User: The target is an MPN domain-containing protein.

Target sequence: MSARSAERIELLDDSIEVERTFICFRRAMTQMLRGQLVQRPILSNDQMLLDYLRSRMAFEPIEQLRVLFLNAGNELIGDEVLGVGSVSGVYASPREILKRCLDLGATAILLVHNHPSGCSKPSHADRELTEKIARAASCLNVVVHDHLIVARNGTTSFRKAGYL

Starting minibinder: GLTDEEKAEKIRQVLYKAVELAYDYDDNKGKMTIDEQIDVLLSIFEGAHREVAKYAVTENDYEFLRIVQEQIDKLKKLKKKRAQ

The two are predicted to dock like this:
Amino acid sequence: MSARSAERIELLDDSIEVERTFICFRRAMTQMLRGQLVQRPILSNDQMLLDYLRSRMAFEPIEQLRVLFLNAGNELIGDEVLGVGSVSGVYASPREILKRCLDLGATAILLVHNHPSGCSKPSHADRELTEKIARAASCLNVVVHDHLIVARNGTTSFRKAGYL
Amino acid sequence: GLTDEEKAEKIRQVLYKAVELAYDYDDNKGKMTIDEQIDVLLSIFEGAHREVAKYAVTENDYEFLRIVQEQIDKLKKLKKKRAQ
Repeated sequence: MSARSAERIELLDDSIEVERTFICFRRAMTQMLRGQLVQRPILSNDQMLLDYLRSRMAFEPIEQLRVLFLNAGNELIGDEVLGVGSVSGVYASPREILKRCLDLGATAILLVHNHPSGCSKPSHADRELTEKIARAASCLNVVVHDHLIVARNGTTSFRKAGYL
Repeated sequence: GLTDEEKAEKIRQVLYKAVELAYDYDDNKGKMTIDEQIDVLLSIFEGAHREVAKYAVTENDYEFLRIVQEQIDKLKKLKKKRAQ
């Protein structure tokens, strides 16, 4: 290995180590925010919830649909990524979401997804998916409390915006 | 005297600021040298550690402090290595 090649490998090693410390720090923050979040009922407009979700999802380069499963007291009983997509959209199965509701005993859910673009504005596809999930949930007496879009520039609530 | 709930709220405020600083770092790290990245991250990590330590009461609080101190130590060691 040439002297120049060895120097490049060492610089990459240092860069990787720096990035790993940042990733560990973000994970530690997320774990602390989650720890405070699970100690009380969850509301879609709770700043603690929004901080947790931004910490967990706003760094993701690919769209994900995360579902927070809640009991009758609105306490968090499940937190799962159930949809993944490309920059053009996220795919999620209402059947799978509602199966998880039944398995966990959830009576309510919060839908959350990220926009890697940095803009939290709902797309037409986001609205259509939400309507499909809400219709299916209603049939099983599961409440969709809200759909939150998290992005680096902010969050959007479907309920506040009138889409729910 | 702050209550445990008041301490938890102070910690939330620290973490909210830390999230914003993490976004700023992530957005700007491509314009920084590795040494600049190390210095910015040390500032962020040490600030968060110091402020959380003032109010820590739960096991989650102390776990955060342990993890972040480990990352601080790694960056200081890397900074020292690179200065040689």

All structures and binding effects here are predictions, not measurements, and may be mistaken.

The first mutant carries R12K, F45Y and A48P. Binder Arg12 touches target Gln36 and Met48, Phe45 touches target Thr21 and Phe25, and Ala48 also meets Phe25. Does the binder hold on any differently?

Reply: Not really; predicted binding is about the same, so the starting design remains our template. Lys12 keeps only target Met48, Tyr45 adds hydrogen bonds to target Thr21 and the Phe22 backbone, and Pro48 only grazes target Phe25. Gains and losses may cancel.

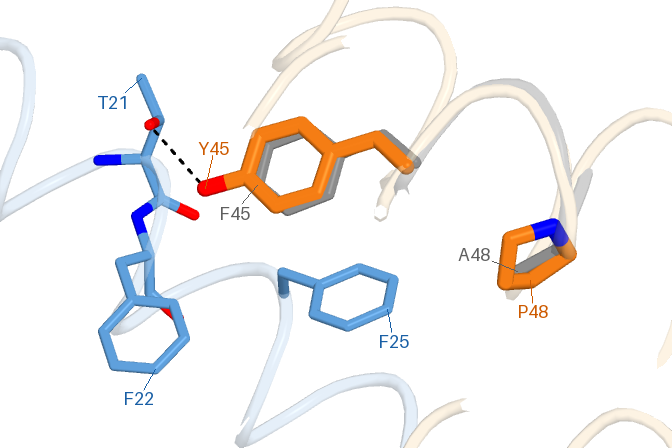
F45Y and A48P beside target Thr21, Phe22 and Phe25, with old side chains gray, new ones orange and target residues blue. Here and below, any dashes link polar atoms that lie close in one sampled model; only those that persist from model to model count as bonds in the text.

User: Next come L15K, I34K and D61K. Leu15 contacts target Met32 and Leu33, Ile34 target Asp14 and Ser15, and Asp61 target Met32. Claim: mutant and template bind about equally. True or false?

Reply: True, as modelled. Lys15 and Lys61 leave target Met32, but Lys15 hydrogen-bonds to target Gln36 and Lys34 to target Ser15, perhaps compensating for the lost packing.

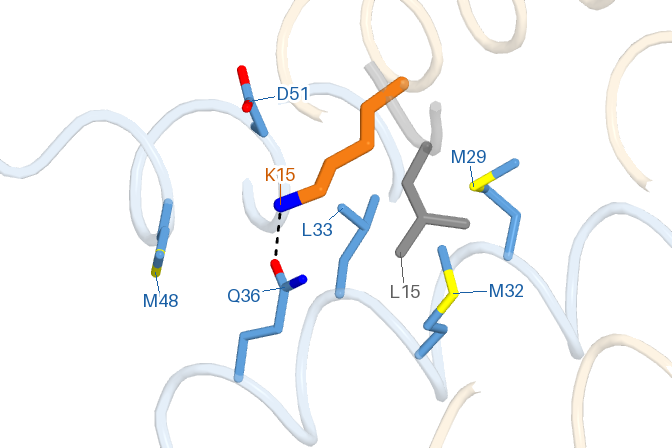
L15K with target Met32, Leu33 and Gln36.

User: Binder Ile11 and Asp61 touch target Met32, while Tyr23 lies against target Arg54, Ala58, Phe59 and Arg152. True or false: I11S, Y23R and D61A together would boost affinity.

Reply: False; predicted affinity stays level. Ser11 makes little contact, while Ala61 still meets target Met32. Arg23 hydrogen-bonds to the backbone of target Arg152, but repulsion from target Arg54 may offset that.

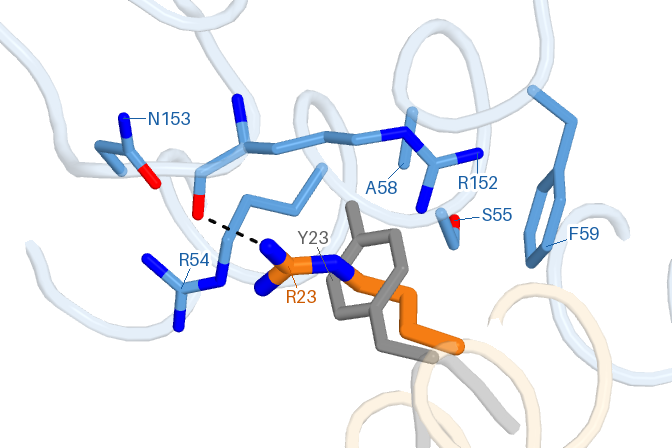
Y23R with target Arg54, Ala58, Phe59 and Arg152.

User: Binder Arg12 hydrogen-bonds to target Gln36, Ala22 touches target Phe22, and Ile38 meets target Val18. Does combining R12Y, A22S and I38Y reduce binding?

Reply: No, computed binding holds. Tyr12 trades Gln36 for hydrogen bonds to target Asp51 and the Met48 backbone, plausibly an even exchange. Ser22 and Tyr38 keep their predecessors' partners.

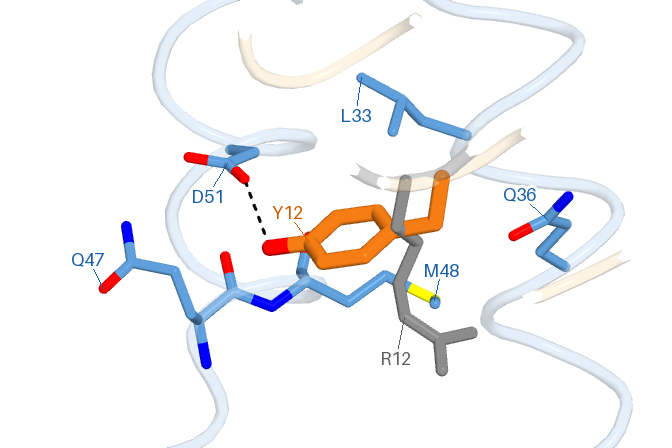
R12Y with target Leu33, Gln36, Met48 and Asp51.

User: Binder Phe64 rests against target Phe25, Ala28, Met29 and Met32. If we swap in F64A, does the hold change?

Reply: Not appreciably, in the prediction. Ala64 reaches only target Met32, and binder Glu20 loses its salt bridge to target Arg54. The contacts don't explain why these losses cost so little.

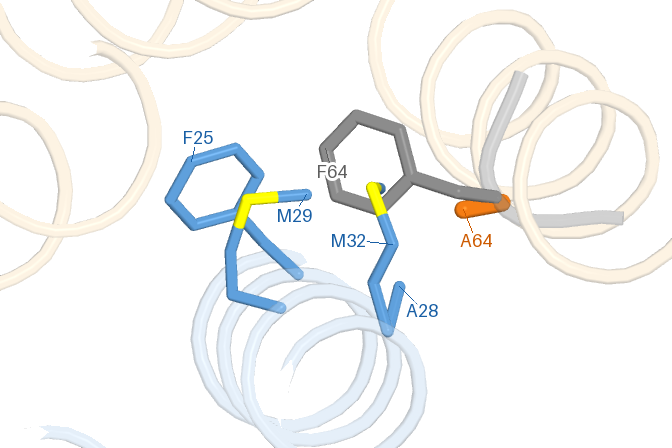
F64A with target Phe25, Ala28, Met29 and Met32.

User: D61E lengthens an acidic side chain that touches target Met32. Claim: this mutant and the template bind about equally. True or false?

Reply: True, they are predicted to be about equal. Glu61 still touches Met32, and the extra methylene apparently offers nothing new.

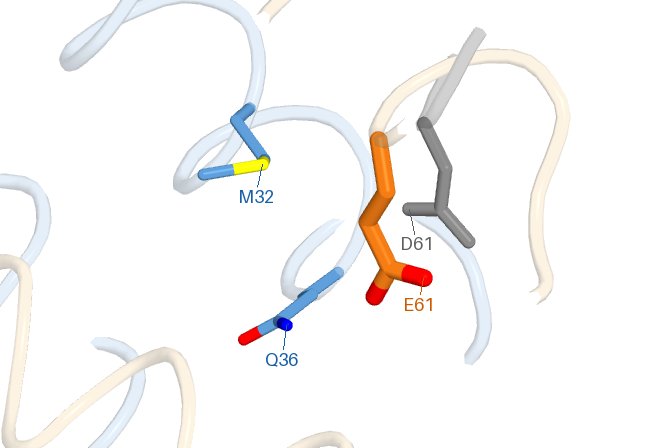
D61E with target Met32 and Gln36.

User: Binder Asp27 forms a salt bridge with target Arg152. True or false: D27E would raise affinity.

Reply: False; modelled affinity is about unchanged. Glu27 keeps the bridge, suggesting that either acid can reach, although binder Glu20 loses its pairing with target Arg54.

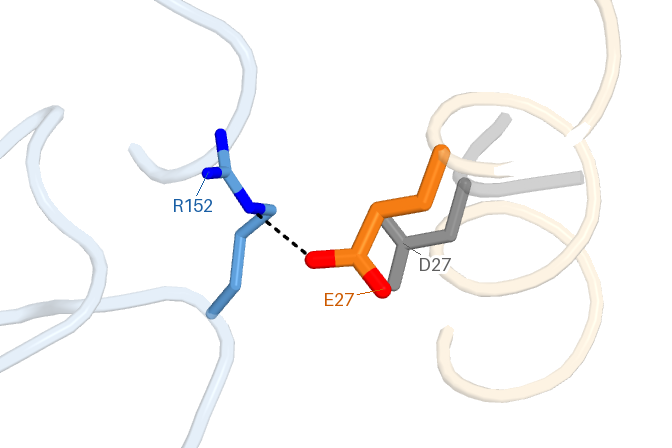
D27E with target Arg152.

User: Binder Glu20 pairs with target Arg54, Phe45 touches target Thr21 and Phe25, and Gln71 meets target Thr21 and Cys24. Do E20D, F45L and Q71E together reduce binding?

Reply: No, they increase predicted binding, and this mutant becomes the template. Asp20 keeps the salt bridge, Leu45 retains only target Phe25, and Glu71 adds a hydrogen bond to target Thr21. A carboxylate is a good acceptor for a threonine hydroxyl, which may help, but no single substitution can be credited.

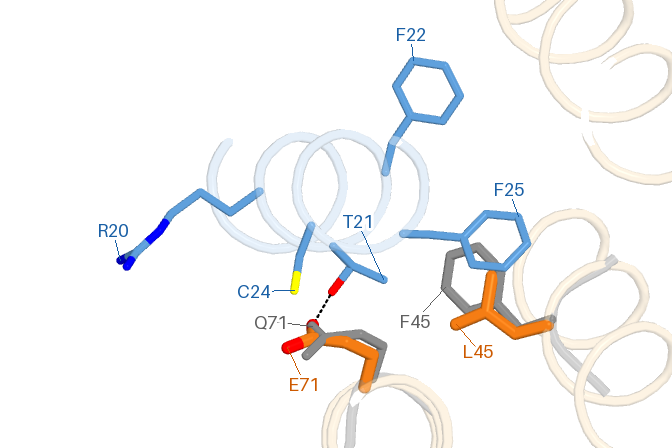
Q71E and F45L with target Thr21, Cys24 and Phe25.

User: Binder Tyr16 leans on target Asp51. With Y16R swapped in, does the binder hold on differently?

Reply: Yes, it is expected to hold on better, and Y16R joins the template. Arg16 forms a salt bridge with Asp51 and touches target Gln47, while binder Leu15 gains contact with target Met29. A positive charge probably suits this acidic spot better than a neutral ring.

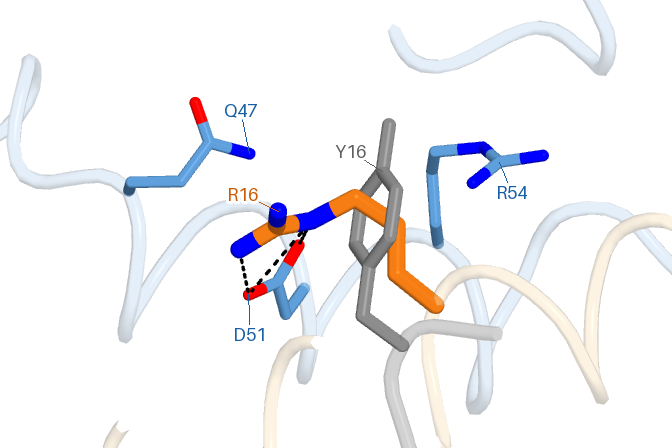
Y16R with target Gln47, Asp51 and Arg54.

User: Now I11Q, I38L and K81W. Ile11 touches target Met32, Ile38 meets target Val18, and Lys81 pairs with target Asp14. Claim: this mutant binds about as well as the template. True or false?

Reply: True, by prediction, so the template stays. Gln11 hydrogen-bonds to target Gln36 as binder Ala8 loses its own bond there. Leu38 keeps Val18, and Trp81 exchanges the salt bridge for contact with target Leu11. These look like balanced trades.

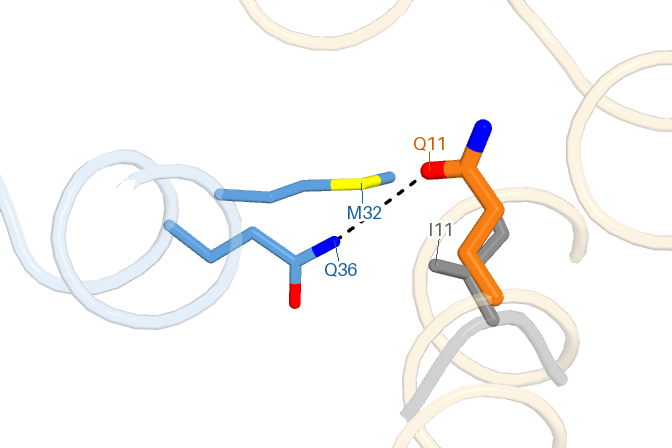
I11Q with target Met32 and Gln36.

User: Binder Arg16 pairs with target Asp51, Asn60 hydrogen-bonds to the backbone of target Met32, and Phe64 covers target Phe25, Ala28, Met29 and Met32. True or false: R16Y, N60H and F64N would boost affinity.

Reply: False; predicted affinity falls sharply, and the mutant is set aside. Tyr16 loses the salt bridge, His60 shifts to target Gln31, and Asn64 touches only Met32. Undoing Y16R probably contributes. Alanine was tolerated at position 64, so lost bulk alone is a weak explanation, though a polar amide may suit that nonpolar patch poorly.

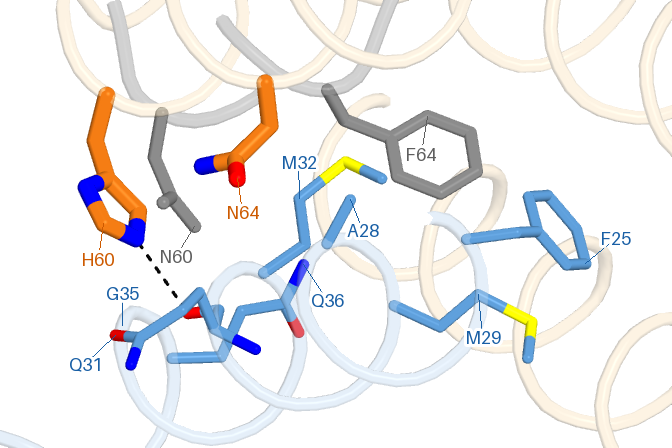
F64N and N60H with target Phe25, Met29, Gln31 and Met32.

User: Binder Arg16 bridges to target Asp51, Ile44 touches target Phe25, and Arg82 bridges to target Asp14. Do R16G, I44H and R82K reduce binding?

Reply: Yes, computed binding drops, so the template stands. Gly16 and His44 hardly reach their partners, while Lys82 keeps its bridge. The missing Asp51 pairing, glycine's poor helix propensity and looser packing on Phe25 could each contribute.

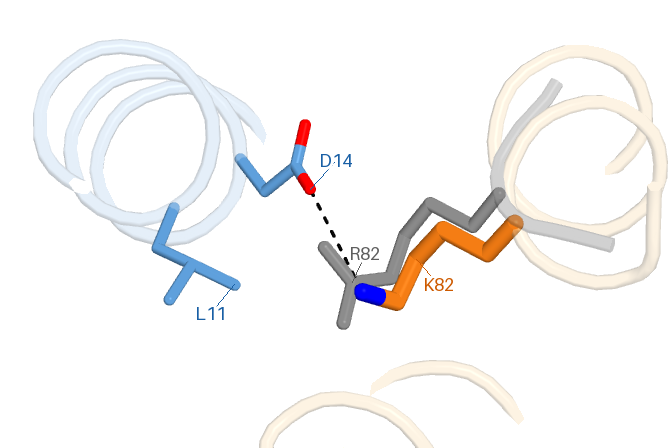
R82K with target Leu11 and Asp14.

User: Binder Tyr23 hydrogen-bonds to the backbone of target Arg54 and also contacts target Ala58, Phe59 and Arg152. Does swapping in Y23L change the hold?

Reply: Yes, the modelled hold improves, and Y23L enters the template. Leu23 gives up Arg54, keeps the other three partners and hydrogen-bonds to Arg152 through its own backbone. Binder Val19 now reaches target Arg54 and Phe59, so the smaller nonpolar side chain may let the helix settle closer.

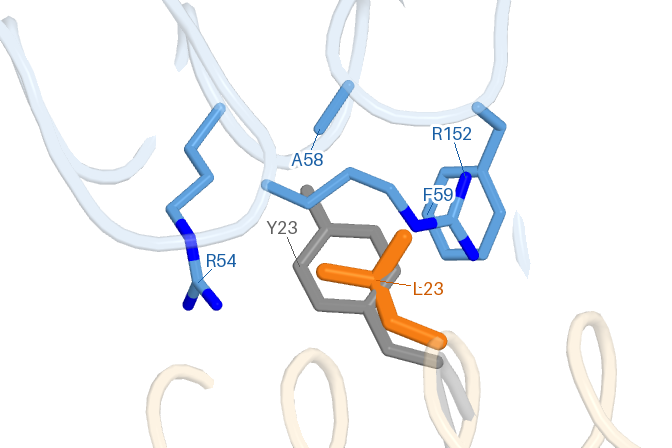
Y23L with target Arg54, Ala58, Phe59 and Arg152.

User: The backbone of binder Ala8 hydrogen-bonds to target Gln36. Claim: the A8N mutant and the template bind about equally. True or false?

Reply: True, according to the prediction. Asn8 makes the same bond, which presumably depends little on the side chain.

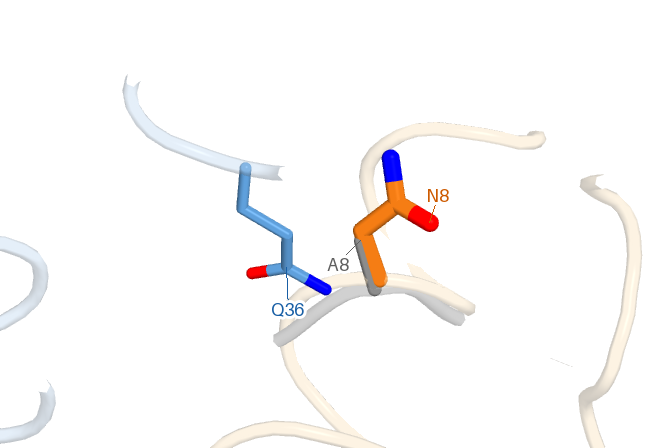
A8N with target Gln36.

User: Binder Lys29 forms a salt bridge with target Glu19. True or false: K29R would increase affinity.

Reply: False; expected affinity stays level. Arg29 keeps the bridge and adds contact with target Phe22, which seems to add little to the charge pairing.

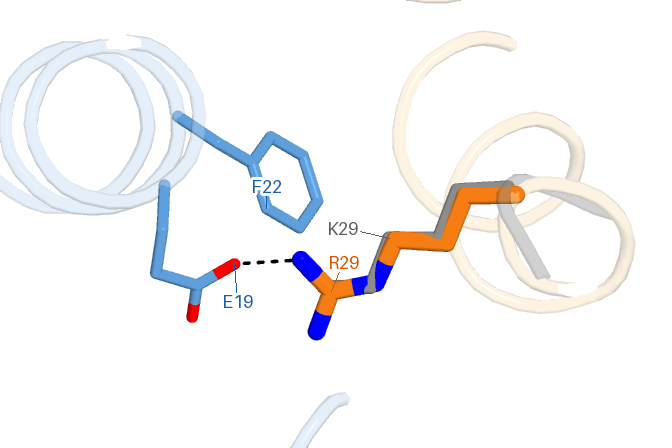
K29R with target Glu19 and Phe22.

User: Binder Leu78 sits against target Asp14 and Glu17. Does L78Y weaken binding?

Reply: No, predicted binding holds steady. Tyr78 gains a hydrogen bond to Asp14 while binder Lys81 loses its salt bridge there, so one interaction may simply replace another.

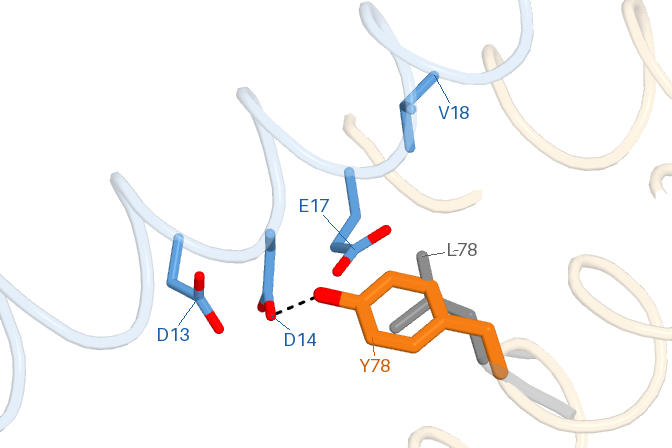
L78Y with target Asp14 and Glu17.

User: And if L78I replaces that same leucine beside target Asp14 and Glu17, is the hold any different?

Reply: Not really, as computed. Ile78 touches both residues, though binder Ile34 slips off Asp14. Position 78 appears to accept several shapes.

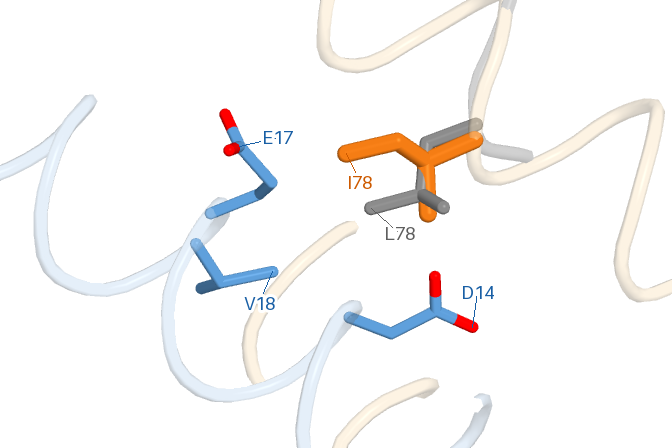
L78I with target Asp14, Glu17 and Val18.

User: Which design ranks best overall?

Reply: The template carrying Y16R, E20D, Y23L, F45L and Q71E. It is predicted to bind far better than the start, with a confidently modelled interface.

Final sequence: GLTDEEKAEKIRQVLRKAVDLALDYDDNKGKMTIDEQIDVLLSILEGAHREVAKYAVTENDYEFLRIVQEEIDKLKKLKKKRAQ

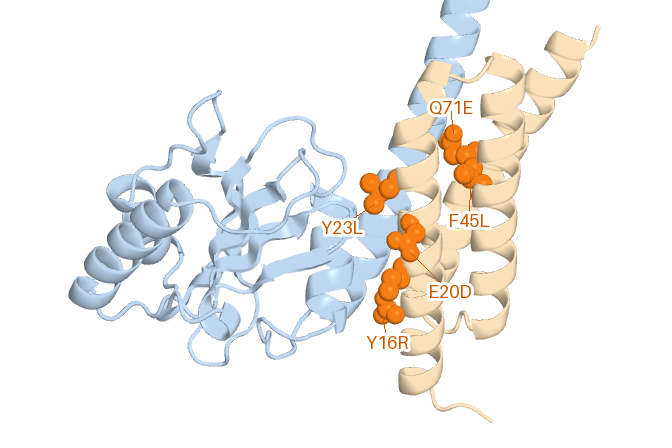
The final complex, with the target pale blue, the binder pale orange and side chains that differ from the start as orange spheres.

User: What does this target want from a binder?

Reply: The predictions most clearly favor two features of the binder's first helix: arginine at 16, facing target Asp51, and a compact nonpolar leucine at 23, against target Ala58 and Phe59. Binder Asp20, Leu45 and Glu71 are favored as a group.

The modelled core is nonpolar, with binder Leu15, Val19, Leu41, Ile44, Leu45 and Phe64 covering target Phe22, Phe25, Met29 and Met32. Complementary charges surround it: binder acids at 20, 26 and 27 meet target Arg54 and Arg152, and bases at 29, 81 and 82 meet target Glu19 and Asp14.

The substitutions tried alone at binder positions 8, 27, 29, 61 and 78 make little predicted difference. The predictions argue against giving up Arg16, a loss shared by both weaker mutants, and more tentatively against polar side chains at 44 and 64, beside target Phe25.